Editing a minibinder against a Cyanovirin-N domain-containing protein

Target sequence: MSKMRCKWAICFLLGLGLCAAIDQRPMDDFGSSCDPRSIKVDGRHATAVCRTILGDLRCSRVDLTECIKNSYGSLQADPKESGPSFFQECFNCSNKPQTGGLATSAPTFLHCQCDPKTGAPRSNWPAAVMDINTVIDNIDGILQCNGRHGMLWHGC

Starting binder sequence: MMSIRAEYREAMRELMDLFREMREKGIDISPLLKIWLEVTKNMTLEEQIKFAKGFIEFLKKILEEKQ

Backbone model:
Amino acid sequence: MSKMRCKWAICFLLGLGLCAAIDQRPMDDFGSSCDPRSIKVDGRHATAVCRTILGDLRCSRVDLTECIKNSYGSLQADPKESGPSFFQECFNCSNKPQTGGLATSAPTFLHCQCDPKTGAPRSNWPAAVMDINTVIDNIDGILQCNGRHGMLWHGC
Amino acid sequence: MMSIRAEYREAMRELMDLFREMREKGIDISPLLKIWLEVTKNMTLEEQIKFAKGFIEFLKKILEEKQ
């Protein structure tokens, strides 16, 4: 019994104090494995300094136009590249921490104003917000967006 | 029901945990990471999931033989 996992039936050991995360596993997700101060959205790209499997730090960037679209004024994942990218149809984009969360938390929330396809002028385009942690992964220190590989970068 | 996105993340979690275990046991994982990156660079999510499942089983057999 050298390996213990927090599963439904094995979290009765009072002395461990580690059984709160049933069916949860530590993840190398983008929001928790990259330096929050390095996470930036700049134009159509996201960049970050992220931890590799070997424990090193690696700067990379990924093109968000390959995985995020505007859907009638809202940001959505685009796993099939089925429409115009958010970069063509949104403006005033920035990345911020979760609203109401800690200011030092990972700024994975992409905020833009996006074309609702109603003929409204850009000044009246609605706000759109998306947590890009739902579509970006850190794979051995290289960002991916919906499986599209990023690349090493030096501008972190 | 698990989405394609969630299935991908589960497969990646399992693969990365396996690489970490292999590294802890002294296996050089650098060439295995290079194989993963090179093979998958032009794959869709569905293709990556399918390849990952086979790759994980292969690595598990290597790890079992080293124990």

The target was a Cyanovirin-N domain-containing protein from Magnaporthaceae, and the binder was a helical miniprotein of 67 residues. Every structure and binding outcome here came from computation, and none from measurement.

The target's site combined hydrophobic side chains, including I53 and L54 on a loop and I139 on a strand, with polar ones such as R25, D137, D140, Q144 and H149. The binder's first helix ran across it, while the second reached target I53, D140 and H149, and the third met target N146 and G147. Every edited position belonged to the binder, and each variant was built on the best design so far.

1. The first variant changed R to Y at position 20, in the first helix, and L to M at position 45, in the third. The arginine had rested on target I53, the leucine on target N146 and G147. Predicted binding rose, and both edits were carried forward. The tyrosine lay against target Q24, R25, P26 and I53 and hydrogen-bonded to the Q24 backbone, while the methionine kept N146. Removing a positive charge near target R25 may have helped, but neither edit was tested alone.

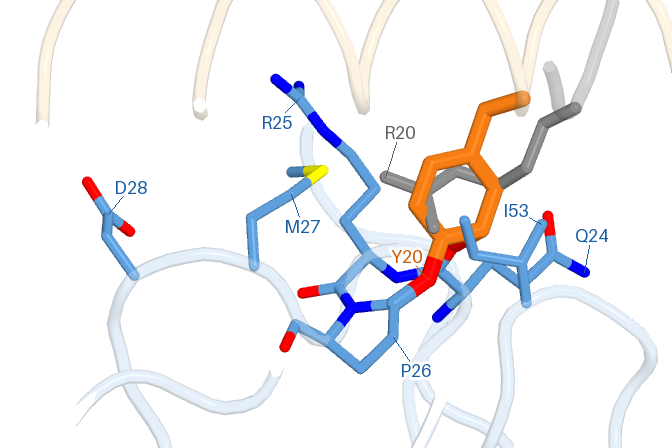
R to Y at position 20 beside target Q24, R25, P26 and I53, with the old side chain gray, the new one orange and target residues blue. Dashes in these pictures mark polar contacts in a single prediction; some don't hold up in repeat predictions, and the text doesn't count them.

2. Next came D to N at position 17 and F to H at position 19, both in the first helix. The aspartate had formed a salt bridge with target R25, and the phenylalanine had leaned on target I53. The pair seemed to hurt predicted binding badly. No reliable complex emerged, though losing a charge pair and putting a polar ring beside isoleucine were both plausible causes.

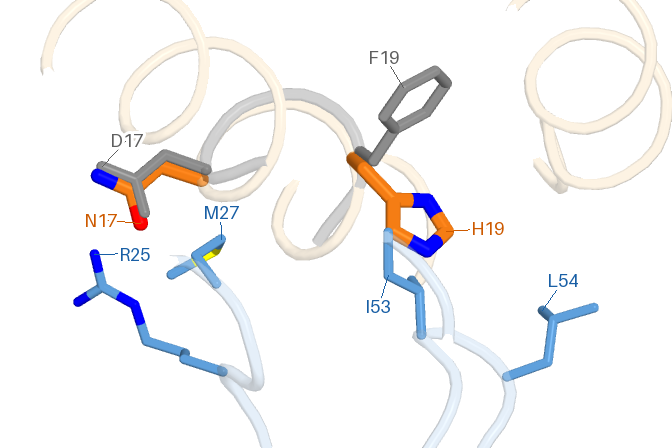
F to H at position 19 and D to N at position 17, overlaid on the earlier pose near target R25 and I53.

3. This variant changed R to Y at position 13, Y to F at 20, L to I at 37 and Q to Y at 48. Binder Y20 and Q48 had hydrogen-bonded to the target backbone at Q24 and G147; the other two only grazed the target. Introducing these edits was predicted to lower binding sharply. The binder could not be placed with confidence. Phenylalanine lacked the hydroxyl, and tyrosine may have been too bulky at 48.

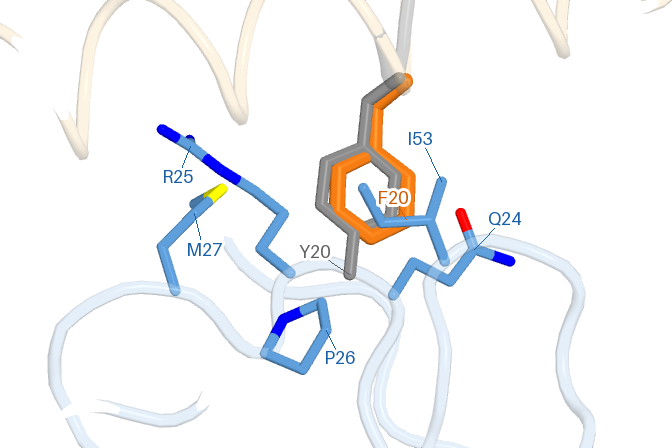
Y to F at position 20, overlaid on the earlier pose near target Q24, R25 and P26.

4. The edits here were Y to D at position 20 and R to H at position 23. The tyrosine had covered target Q24 through P26, and the arginine had met target L54 and hydrogen-bonded to the I53 backbone. For modelled binding, the pair was detrimental. Aspartate gained a salt bridge to target R25 and histidine kept L54, which apparently did not repay the lost packing and backbone bonds.

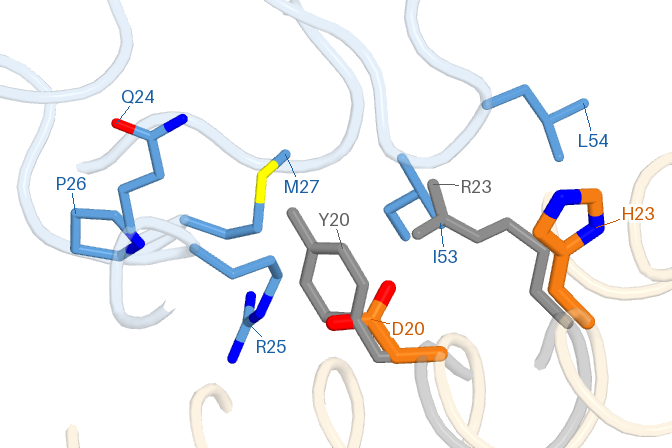
Y to D at position 20 and R to H at position 23, with target R25, I53 and L54.

5. Then came Y to A at position 8, in the first helix, and L to G at position 33, in the second. The tyrosine had hydrogen-bonded to target Q144 and touched G147; the leucine had met target I53 and D140. Our model estimated that binding was greatly diminished. It gave no dependable arrangement. Both truncations probably removed packing, and glycine may also have loosened its helix.

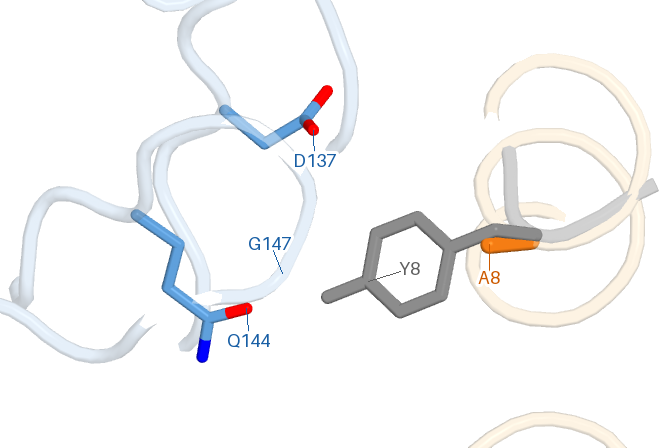
Y to A at position 8, overlaid on the earlier pose near target D137, Q144 and G147.

6. This variant combined Y to M at position 8, R to K at 13, E to D at 24 and T to Q at 40. Binder Y8 and T40 had hydrogen-bonded to target Q144 and H149; binder R13 had brushed target D28, and binder E24 had no lasting partner. The predicted interface was likely far worse than that of the best design so far. Its geometry was uncertain, leaving the lost ring at 8 as one suspect.

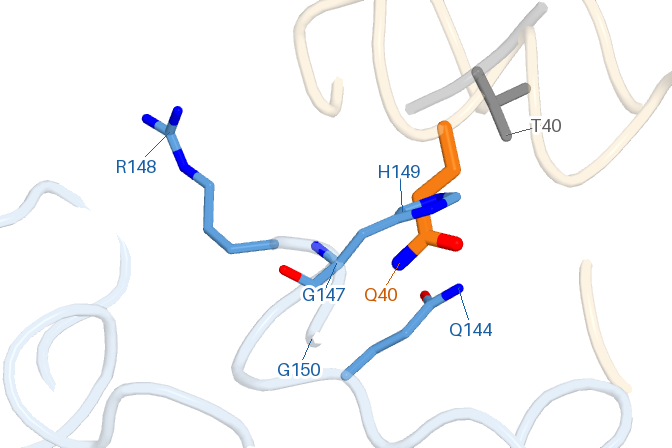
T to Q at position 40, overlaid on the earlier pose near target Q144 and H149.

7. The first helix then took R to Y at position 5, R to L at 9, M to F at 16 and E to H at 24. Both arginines had hydrogen-bonded to the backbone around target T134, the second also pairing with target D137, and the methionine had touched target M27, I53 and I139. Predicted binding dropped steeply. No trustworthy complex remained, perhaps because the arginines' polar network was gone.

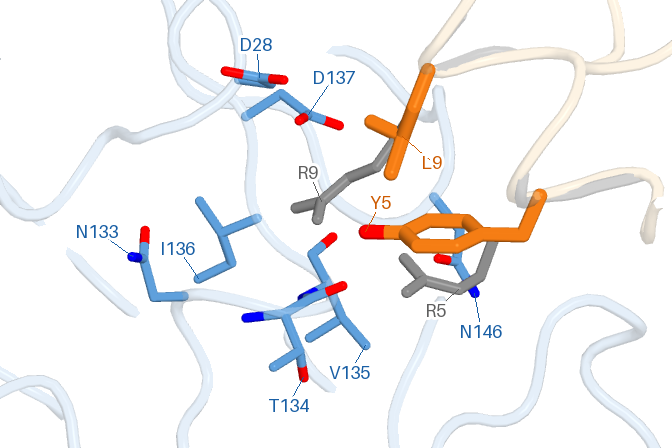
R to L at position 9 and R to Y at position 5, overlaid on the earlier pose near target T134 and D137.

8. Next were Y to N at position 8, R to I at 23, T to L at 40 and M to K at 45. The first three had hydrogen-bonded to target Q144, I53 and H149, respectively, and the methionine had met target N146. The set seemed to hurt modelled binding severely. Without a reliable placement, the contacts could not say why, although isoleucine and leucine had no side-chain hydrogen bonds to offer.

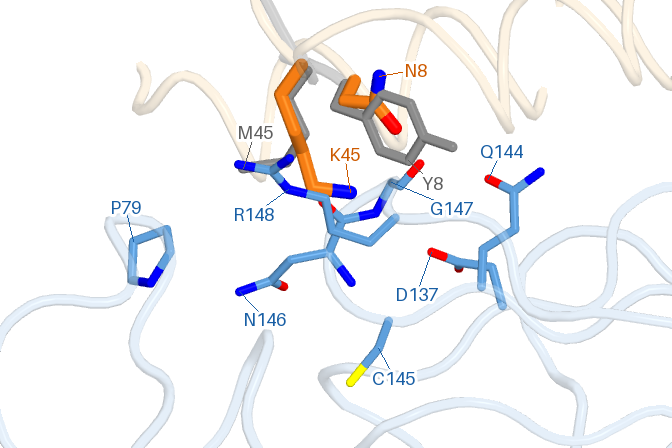
M to K at position 45 and Y to N at position 8, overlaid on the earlier pose near target Q144, N146 and G147.

9. This variant changed M to V at position 16 and Y to Q at position 20. The methionine had spanned target M27, I53 and I139, and the tyrosine had lain along target Q24 through P26. Introducing the pair was predicted to lower binding. Valine reached only target M27, and glutamine just skimmed I53. Valine was probably too short to bridge the hydrophobic patch, though the edits were not separated here.

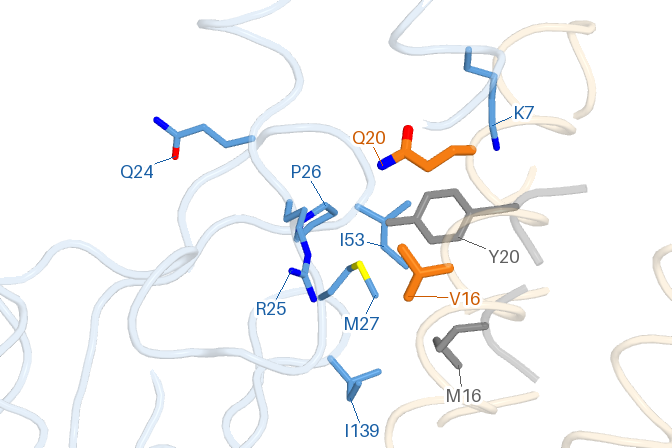
Y to Q at position 20 and M to V at position 16, with target M27, I53 and I139.

10. Then came Y to T at position 8, R to S at 9, L to S at 33 and L to Y at 37. The first three had engaged target Q144, D137 and I53, among others, while binder L37 had grazed target I139, D140 and H149. For computed binding, this was highly detrimental. The complex was unresolved; shrinking three interface residues may have removed too much contact.

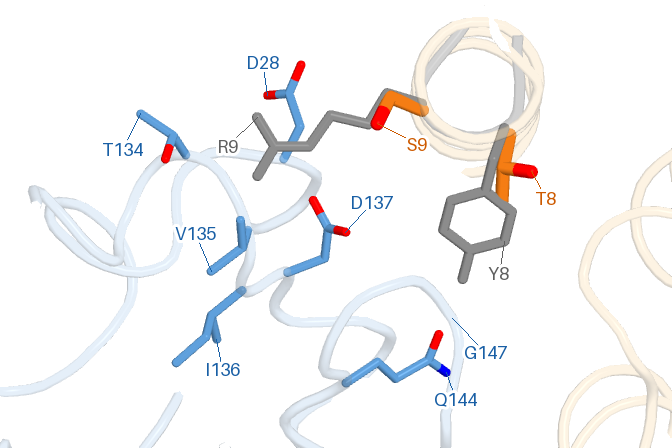
R to S at position 9 and Y to T at position 8, overlaid on the earlier pose near target D137 and Q144.

11. This variant carried R to S at position 9, R to I at 13, R to K at 23 and T to E at 40. Their target partners had included D137, D28 (faintly), I53 and H149, respectively. Our model estimated a large loss of binding. No credible arrangement was found. Removing positive charges and adding a negative one plausibly suited this aspartate-bearing site poorly.

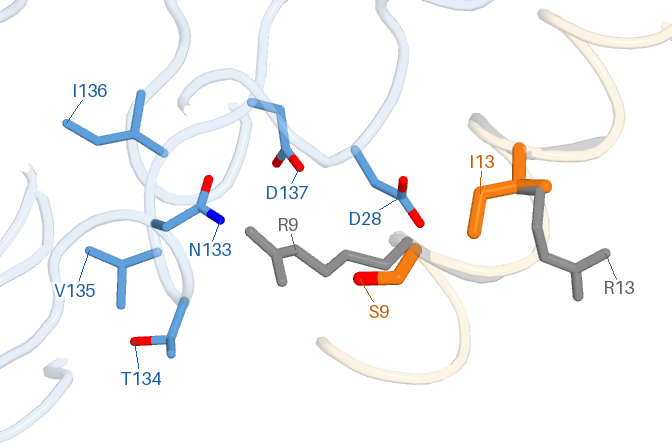
R to S at position 9 and R to I at position 13, overlaid on the earlier pose near target D28 and D137.

12. A single edit followed, Y to W at position 8, where tyrosine had hydrogen-bonded to target Q144 and touched G147. The predicted interface was likely better than that of the best design so far, and the edit was kept. Tryptophan lay against target D137, I139, Q144 and G147. Its broader ring apparently outweighed the lost hydrogen bond and some contacts given up by binder R9.

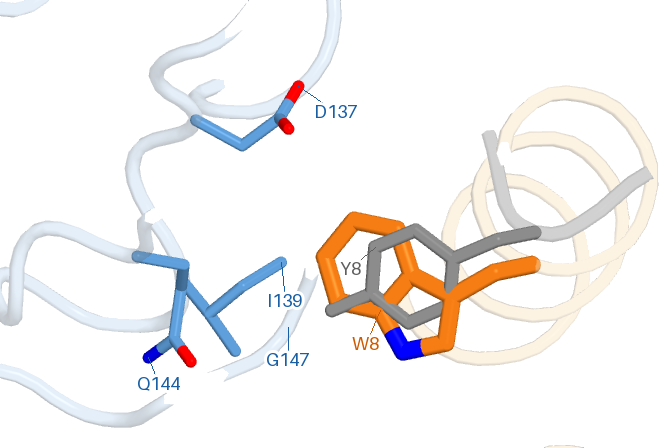
Y to W at position 8, with target D137, I139, Q144 and G147.

13. Next came R to K at position 13, R to K at 23, L to H at 37 and E to K at 57. The first arginine had by now paired with target D28, and the second had held target I53 and L54. The leucine had only brushed the target, and the glutamate had no steady partner. Predicted binding rose, and all four edits were carried forward. Histidine hydrogen-bonded to target D140 and H149 and touched I142, while binder K23 kept the backbone bond to target I53. Position 13 lost its salt bridge, and binder T40 its hydrogen bond. A polar ring among polar neighbors was a plausible explanation, but it was not isolated.

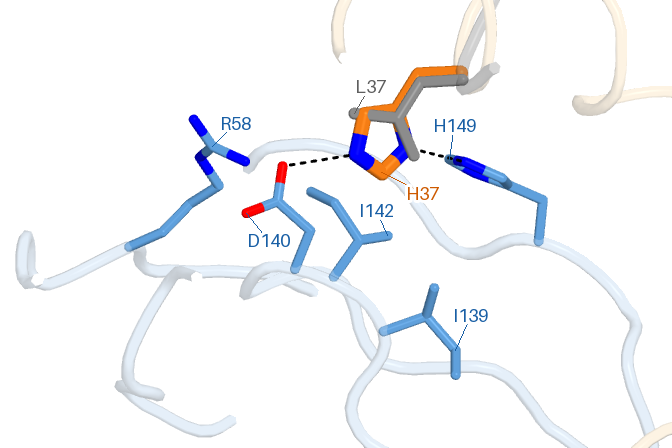
L to H at position 37, with target D140, I142 and H149.

14. This variant changed R to K at position 9 and M to L at position 12. The arginine had formed salt bridges with target D28 and D137, and the methionine had rested on target I139. The pair seemed to hurt predicted binding. Lysine held only target D137, and leucine met M27 in place of I139. Lysine's compact charged tip may have been unable to span both aspartates.

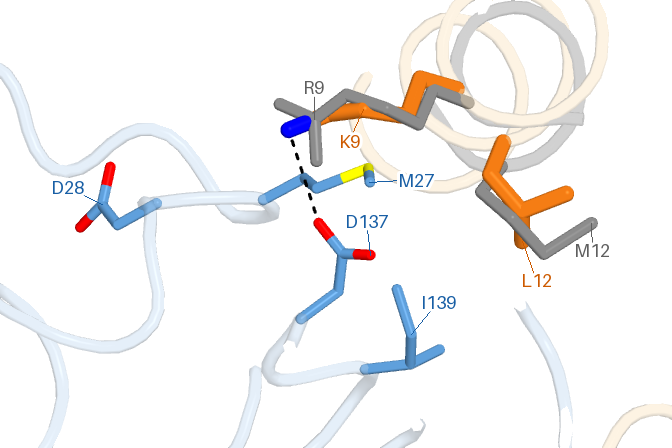
R to K at position 9 and M to L at position 12, with target M27, D28, D137 and I139.

15. M to L at position 12 was then tried alone, again replacing the contact with target I139. Introducing it was predicted to lower binding. Leucine scarcely reached that isoleucine, suggesting that methionine's longer, flexible chain fitted better and that this edit contributed to the preceding loss.

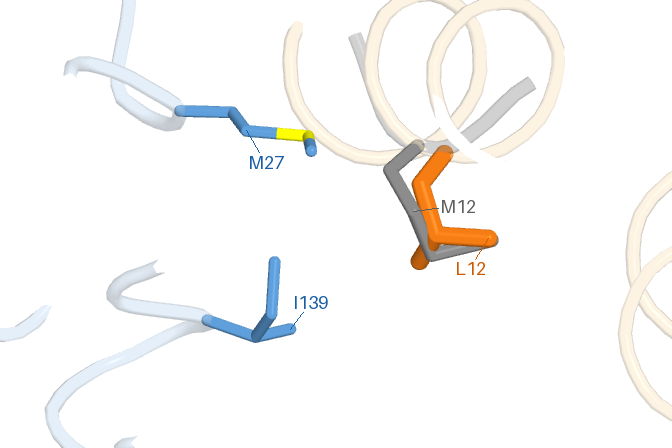
M to L at position 12, with target M27 and I139.

16. Next was L to H at position 33, where leucine had sat against target L54 and D140. For modelled binding, the edit was strongly detrimental. Histidine hydrogen-bonded to target D140 but left L54. Binder H37 lost its own bond to that aspartate, and binder K23 lost target I53. The histidines may have competed for one partner while a hydrophobic contact went missing.

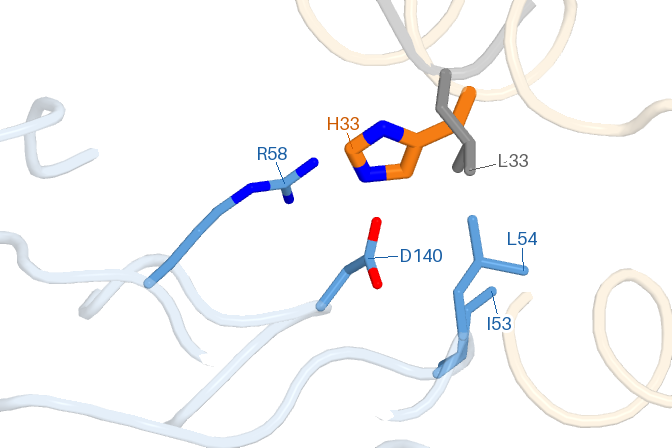
L to H at position 33, with target I53, L54 and D140.

17. This variant changed Y to Q at position 20, where tyrosine by now rested only on target R25. Our model estimated that binding was about unchanged, and the tyrosine stayed. Glutamine merely skimmed target I53, so the ring apparently added little here. That pointed toward the valine in variant 9, although the surrounding design had differed.

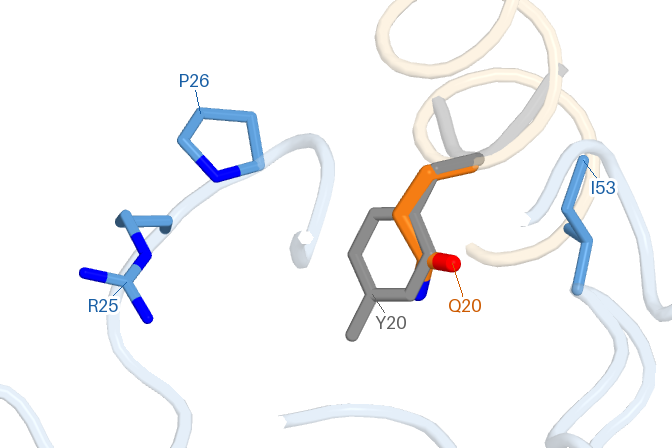
Y to Q at position 20, with target R25, P26 and I53.

The best design overall was variant 13, with a confidently modelled interface and predicted binding far better than at the start. It carried Y to W at position 8, R to K at 13 and 23, R to Y at 20, L to H at 37, L to M at 45 and E to K at 57.

Final sequence: MMSIRAEWREAMKELMDLFYEMKEKGIDISPLLKIWHEVTKNMTMEEQIKFAKGFIKFLKKILEEKQ

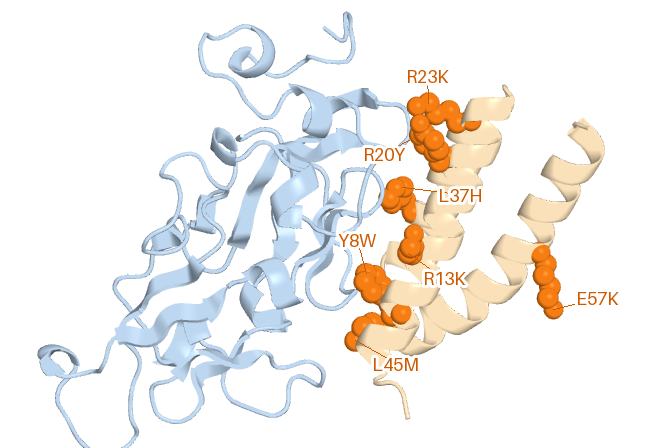
The whole final complex, with the target pale blue, the binder pale orange and side chains that differ from the start as orange spheres.

The predictions favored a hydrophobic center on the binder: tryptophan at 8 and methionine at 12 against target I139, and leucine at 33 against target L54. Each preference rested on a single edit. Combined edits suggested, less firmly, methionine at 16 and phenylalanine at 19 over target I53, arginines at 5 and 9 near target D137, a long basic residue at 23, and histidine at 37 between target D140 and H149. Position 20 accepted either tyrosine or glutamine in the final design. The predictions argued against shortening the central side chains, stripping positive charge near target D137, and trading the packing at 33 for a hydrogen bond.